Engineer: The target is a bacterial S-adenosylmethionine decarboxylase proenzyme, and the binder is an 81-residue minibinder.

Target: MAEDVQHKHLIVRAEVSEPPKDKLDTKIWMMELIENIGMKLLKGPYAEYVTKEGNKGVTCVAIIETSHLAMHVWDEVDPALLQLDVYTCGPLDPQLVFSAMQVWKPVKIEWKFLDREYNLKQLDANPFPSPGGP

Starting binder: QDDSEEDLEELVEEMEARIEELLRAARDKALRRRALRAFLRAKRRFAREAKKKAGEKGRIRSLFRYMRLLRRIMIFLRRSQ

Predicted structure:
Amino acid sequence: MAEDVQHKHLIVRAEVSEPPKDKLDTKIWMMELIENIGMKLLKGPYAEYVTKEGNKGVTCVAIIETSHLAMHVWDEVDPALLQLDVYTCGPLDPQLVFSAMQVWKPVKIEWKFLDREYNLKQLDANPFPSPGGP
Amino acid sequence: QDDSEEDLEELVEEMEARIEELLRAARDKALRRRALRAFLRAKRRFAREAKKKAGEKGRIRSLFRYMRLLRRIMIFLRRSQ
Repeated sequence: MAEDVQHKHLIVRAEVSEPPKDKLDTKIWMMELIENIGMKLLKGPYAEYVTKEGNKGVTCVAIIETSHLAMHVWDEVDPALLQLDVYTCGPLDPQLVFSAMQVWKPVKIEWKFLDREYNLKQLDANPFPSPGGP
Repeated sequence: QDDSEEDLEELVEEMEARIEELLRAARDKALRRRALRAFLRAKRRFAREAKKKAGEKGRIRSLFRYMRLLRRIMIFLRRSQ
């Protein structure tokens, strides 16, 4: 029998004091996260650093087996703004994502965890964001 | 042929080039020599694993192991700058 496909989406807004800036470092980080959450890479990761003033920061995206990861950083402010999407077609443990983010020294993490199969159901969220943690 | 294997190969090649650049820039002679030895060991290990008969999953696992070794070398070299 085929295993059931899931539709899990973790949406993260973080403020980080040591953001990624180097494209290669960011691609390595995303590759390791994909492996750690148990997903298979299909394409990428691809990274670019946007140099337009007011919008500077690294962007990194990857295609995984029937889903994606995307990360965008705005590093002209301190703490830097980091936006992260982790969408998987299987089970996802949000704590693995938060653990991977600790290298950037987050001072605030806001997140929502959705089951997108039907009705965009919210499974969990942080109702009162706290410094450095979910 | 799996595109993700090619993409991972390109990533590790980019890491190799960065390590070569960091080695050229390193000012501490002893630390540079340690990093160079680690780099050559990682390359030899990866070459040995590439000679084994392995499926797609085995090749990707070898690339990930190599990537992790290269990452540690990059971190080490950056501390010495």

What is the site like?

Analyst: The target offers a helical hydrophobic strip, L24, I28 and M31, edged by D22, D25, K27, E32 and E35, with a loop from K40 to P45 nearby. The binder lays its first and third helices against it. All structures and outcomes here are computed, with no experimental backing.

Engineer: Would D3E/L8K/R78W in the binder be a gain or a loss?

Analyst: A large predicted loss. In the parent sequence, the best design so far, D3 pairs with target K43, L8 rests on M31 and R78 pairs with D25. The variant has no reliable bound arrangement, and no single change can be blamed.

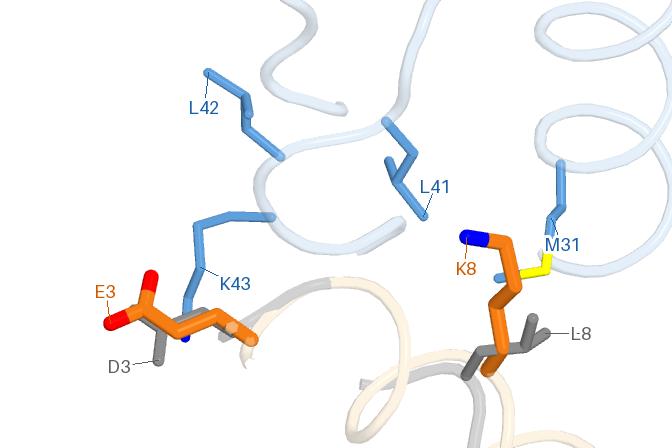
D3E and L8K near target M31 and K43, with old side chains gray, new ones orange and target residues blue. Dashes in these pictures mark polar contacts in a single prediction; the discussion ignores those that don't recur across predictions.

Engineer: In which direction does D7S shift affinity?

Analyst: Upward, by prediction, so it enters the parent sequence. Serine gives up a salt bridge to target K43 and a hydrogen bond to the G44 backbone, and only grazes the loop. Binder R68, however, gains a salt bridge to E32. Perhaps the smaller residue lets the helices settle differently.

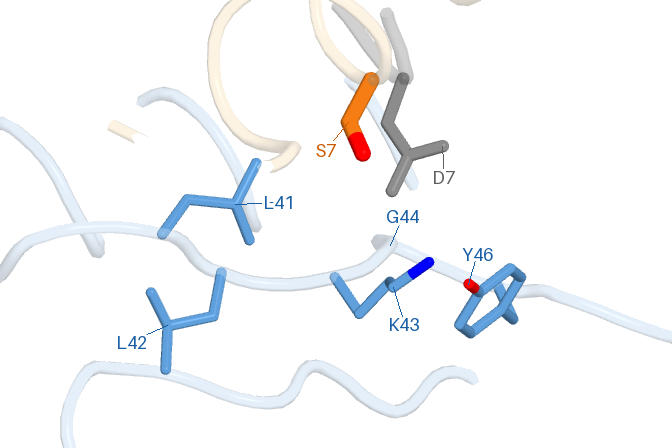
D7S beside target L41 to G44.

Engineer: How does binding shift, if at all, with F64Y/M67L?

Analyst: It is expected to shift downward. Tyrosine keeps phenylalanine's contacts with target M31 and E35, while leucine keeps M31 but loses E32. Binder L11 also leaves I28. Looser packing may be responsible, though the two changes cannot be separated.

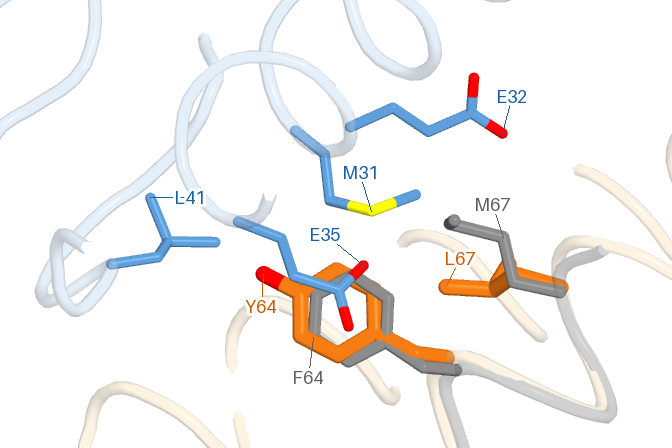
F64Y and M67L near target M31, E32 and E35.

Engineer: Is D3V/E14R/R18K stronger or weaker?

Analyst: Much weaker in the model, which finds no dependable placement. The three original residues pair with target K43, K27 and D22, respectively. Valine removes one charge, arginine would face the positive K27, and lysine shortens the reach toward D22. Any of these could contribute.

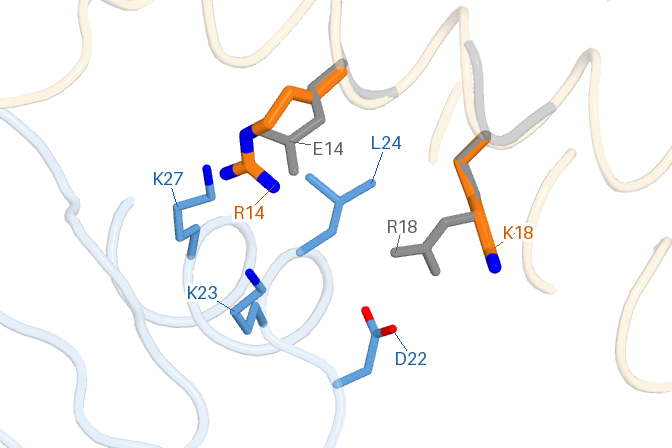
E14R and R18K, laid onto the earlier design's pose, near target D22, L24 and K27.

Engineer: Would M15S help or hurt?

Analyst: It is predicted to hurt. Methionine lies against target L24 and I28, which serine hardly reaches, probably leaving that hydrophobic surface poorly covered. Binder D3 also loses its pairing with K43.

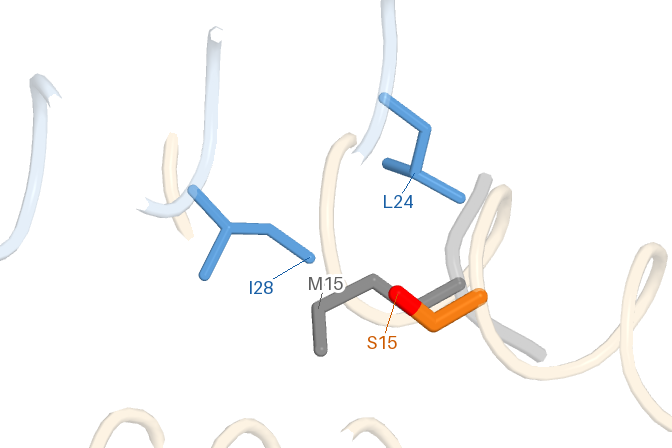
M15S opposite target L24 and I28.

Engineer: Which way does L8E move affinity?

Analyst: Downward; predicted affinity drops. Glutamate still touches target M31, as leucine does, and adds L41. Both neighbors are nonpolar, so the likely cost is placing a charge where water cannot easily reach it.

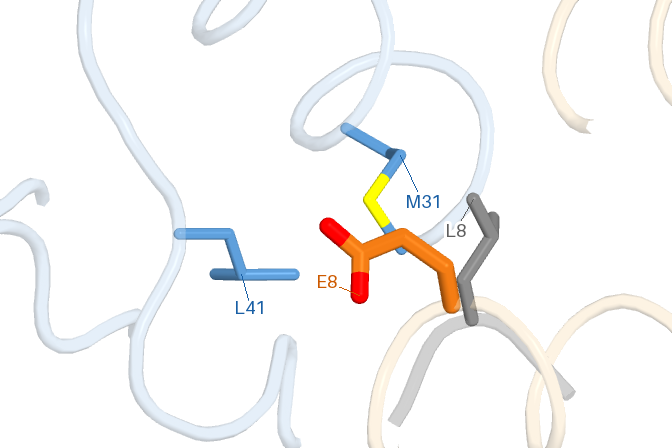
L8E beside target M31 and L41.

Engineer: Does binding shift with E14D?

Analyst: Computed binding shifts downward. Aspartate retains both the contact with target L24 and the salt bridge to K27, but binder M74 loses L24. The shorter side chain may hold that charge pair only at some cost to nearby packing.

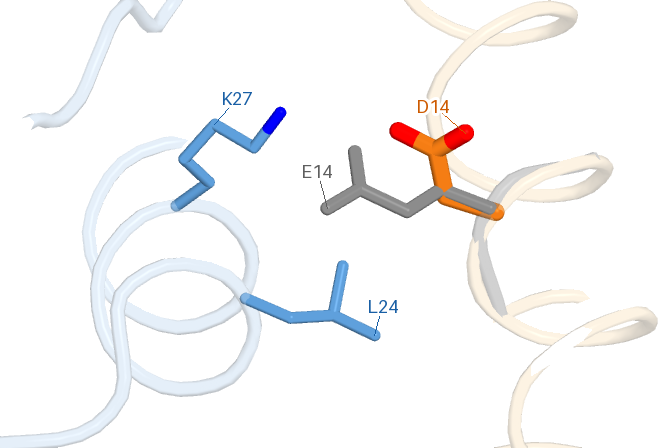
E14D near target L24 and K27.

Engineer: Stronger or weaker for L8P/E14L?

Analyst: Far weaker by prediction, with no trustworthy docking. Proline tends to disrupt a helix, here at the contact with target M31, and leucine cannot replace glutamate's salt bridge to K27. This trial doesn't distinguish the two effects.

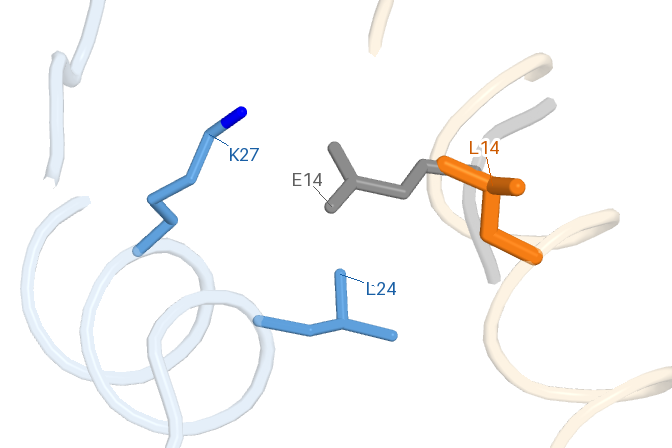
E14L near target L24 and K27.

Engineer: Is M15F a gain or a loss?

Analyst: A large modelled loss. Phenylalanine touches the same target residues, L24 and I28, but binder D3 loses K43 and S4 exchanges its side contact with L41 for a hydrogen bond. The rigid ring may displace the helix. With serine also faring poorly, this position seems sensitive to size and shape.

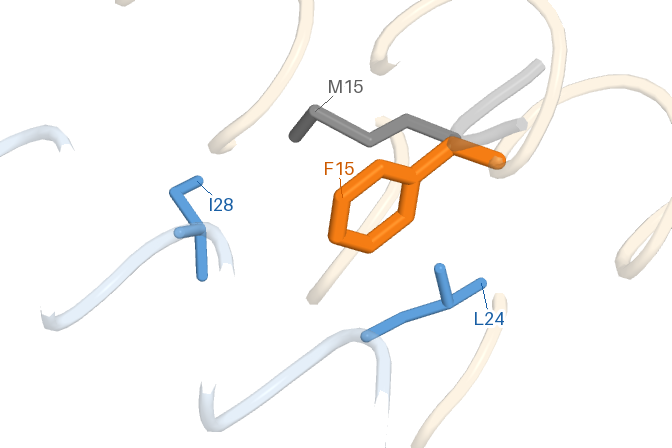
M15F opposite target L24 and I28.

Engineer: Where does L11M take affinity?

Analyst: Predicted affinity goes down. Methionine keeps leucine's contacts with target K27, I28 and M31, yet binder M67 and R68 both lose E32. A different shape here might nudge the third helix, although the local contacts give no clear explanation.

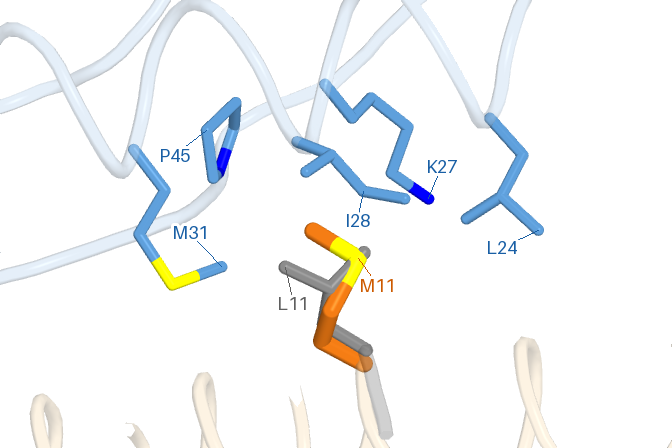
L11M among target K27, I28 and M31.

Engineer: How does binding respond to R78E?

Analyst: It is expected to weaken. Arginine forms a salt bridge with target D25, whereas glutamate puts a negative charge next to it, presumably turning attraction into repulsion.

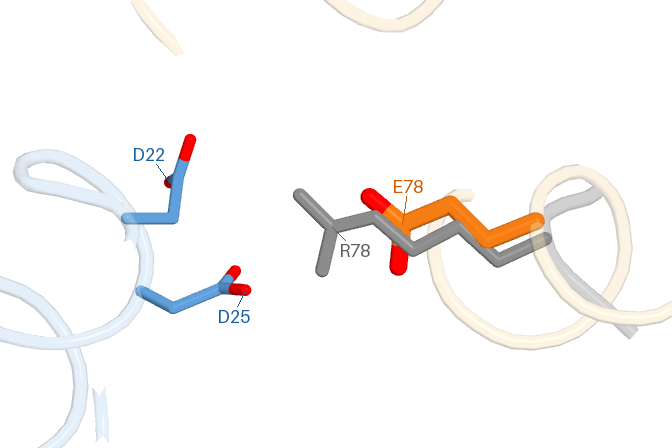
R78E near target D22 and D25.

Engineer: Is R68A stronger or weaker?

Analyst: Weaker, as modelled. Arginine lies against target E32 and pairs with its charge, while alanine makes no lasting contact. That suggests a positive partner for E32 is useful.

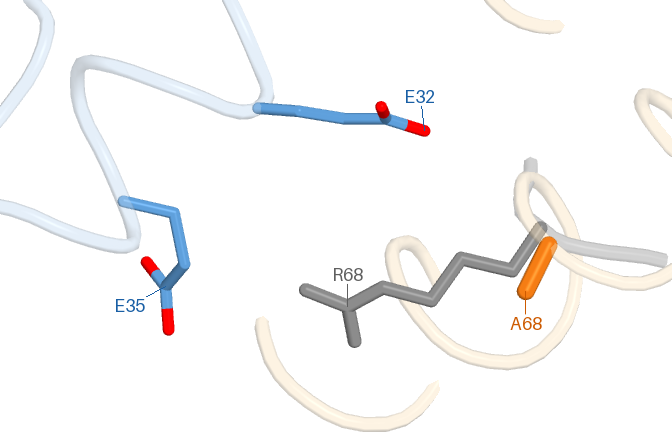
R68A near target E32 and E35.

Engineer: Would S7F/F64N be a gain or a loss?

Analyst: A large predicted loss. Where serine only skims the loop, phenylalanine meets target K43, G44 and Y46. Asparagine at 64 keeps E35 but lets go of M31, and binder M74 loses L24. Crowding the loop, uncovering M31, or both could explain it.

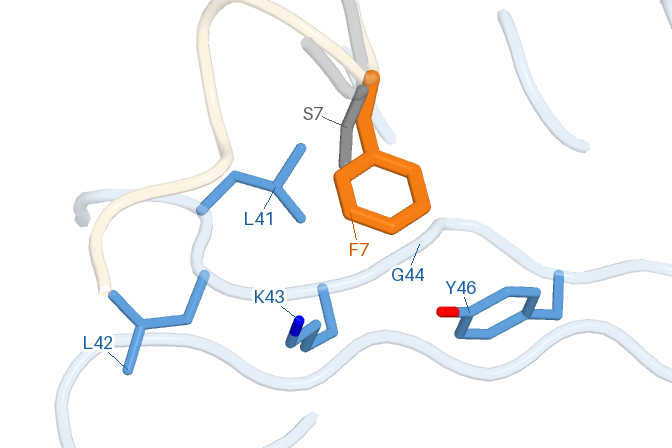
S7F beside target K43, G44 and Y46.

Engineer: In which direction does S4G/F64M shift affinity?

Analyst: Sharply upward in the prediction, and both changes join the parent sequence. Glycine trades serine's contact with target L41 for a backbone-to-backbone hydrogen bond with L42. Methionine keeps M31 and E35. Binder S7 now touches K43 and hydrogen-bonds to the G44 backbone, while M67 reaches I28. A tiny residue and a flexible one may together allow closer seating, but neither is tested alone.

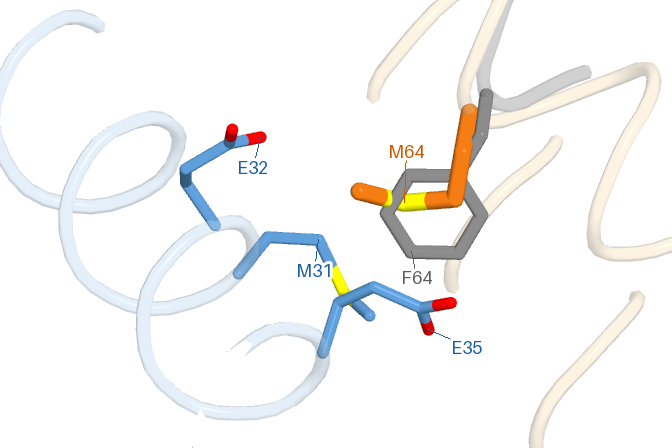
F64M near target M31, E32 and E35.

Engineer: How does binding shift, if at all, with M74S?

Analyst: Computed binding falls steeply. Methionine covers target L24 and I28, and serine holds neither. Binder R68 also loses its salt bridge to E32. The third helix probably depends on this hydrophobic anchor.

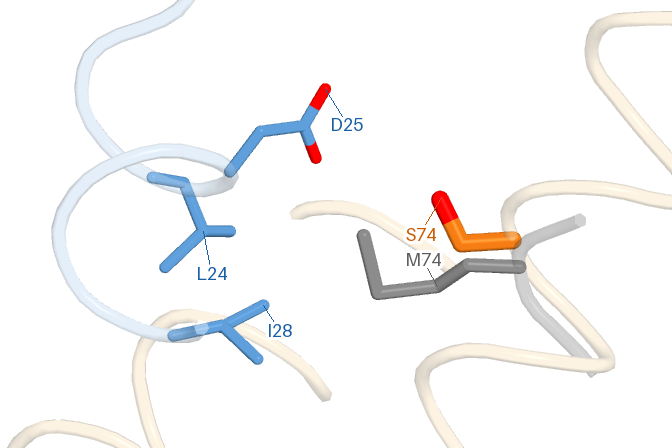
M74S near target L24, D25 and I28.

Engineer: Stronger or weaker for L8F?

Analyst: Neither; predicted binding is about equal, so leucine stays. Phenylalanine rests on target M31 just as leucine does, while binder M64 moves from M31 to E32. This position appears to tolerate extra hydrophobic bulk better than glutamate's charge.

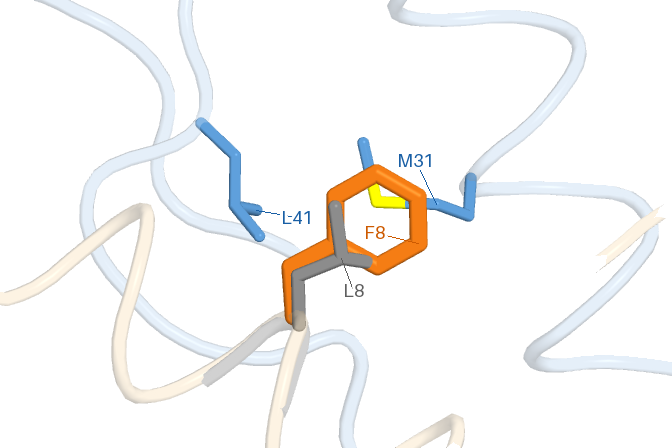
L8F beside target M31 and L41.

Engineer: Is D2S/M67L/R71K a gain or a loss?

Analyst: A predicted gain, and all three changes are kept. Neither residue at 2 holds onto the target. Leucine at 67 keeps M31 and exchanges I28 for E32. Arginine at 71 touches only I28 in the parent sequence, whereas lysine adds a salt bridge to E32, and binder M64 reaches E32 too. Better engagement of E32 is a plausible reason, but no change is isolated. M67L also appears in the poorer F64Y/M67L variant, so context may matter.

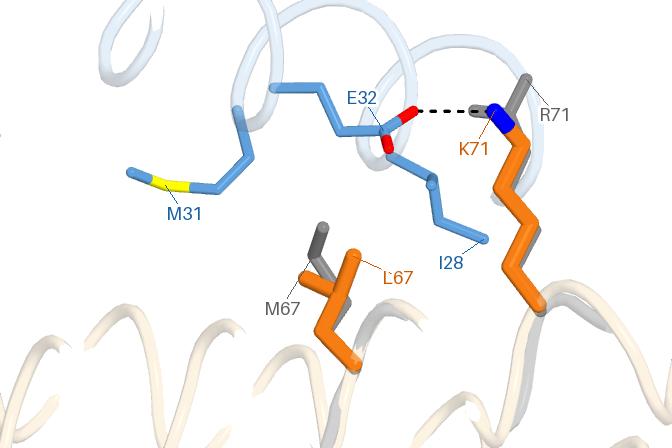
M67L and R71K near target I28, M31 and E32.

Engineer: Which design is best overall?

Analyst: The one carrying D2S/S4G/D7S/F64M/M67L/R71K. It is predicted to bind far better than the start, with a confidently modelled interface.

Final binder: QSDGEESLEELVEEMEARIEELLRAARDKALRRRALRAFLRAKRRFAREAKKKAGEKGRIRSLMRYLRLLKRIMIFLRRSQ

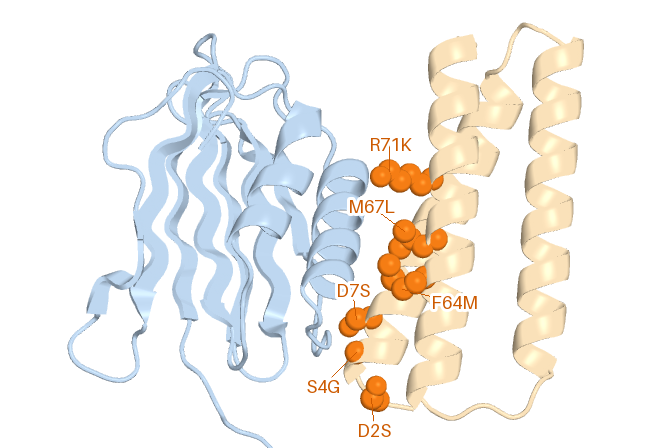
The final complex, with the target pale blue, the binder pale orange and side chains that differ from the start as orange spheres.

Engineer: What does this target want from a binder?

Analyst: The predictions favor well-fitted hydrophobic side chains over the target's strip: binder M15 and M74 on L24 and I28, L11 across I28 and M31, and leucine or phenylalanine at 8 on M31. M64 and L67 also cover M31, though each arrives with other changes.

Around that strip, they favor complementary charges: binder E14 for target K27, R18 for D22, R78 for D25, and a positive residue for E32, supplied by K71 in the final design. Binder E56 also pairs with K40, but no trial tests it. Beside the target's loop, the best design has small residues, G4 and S7, which hydrogen-bond to the backbone of L42 and G44.

The predictions argue against serine at 15 or 74, phenylalanine at 15, and acids at 8 or 78. Even conservative changes such as L11M and E14D are disfavored, so keeping the same contacts is no guarantee of keeping the fit.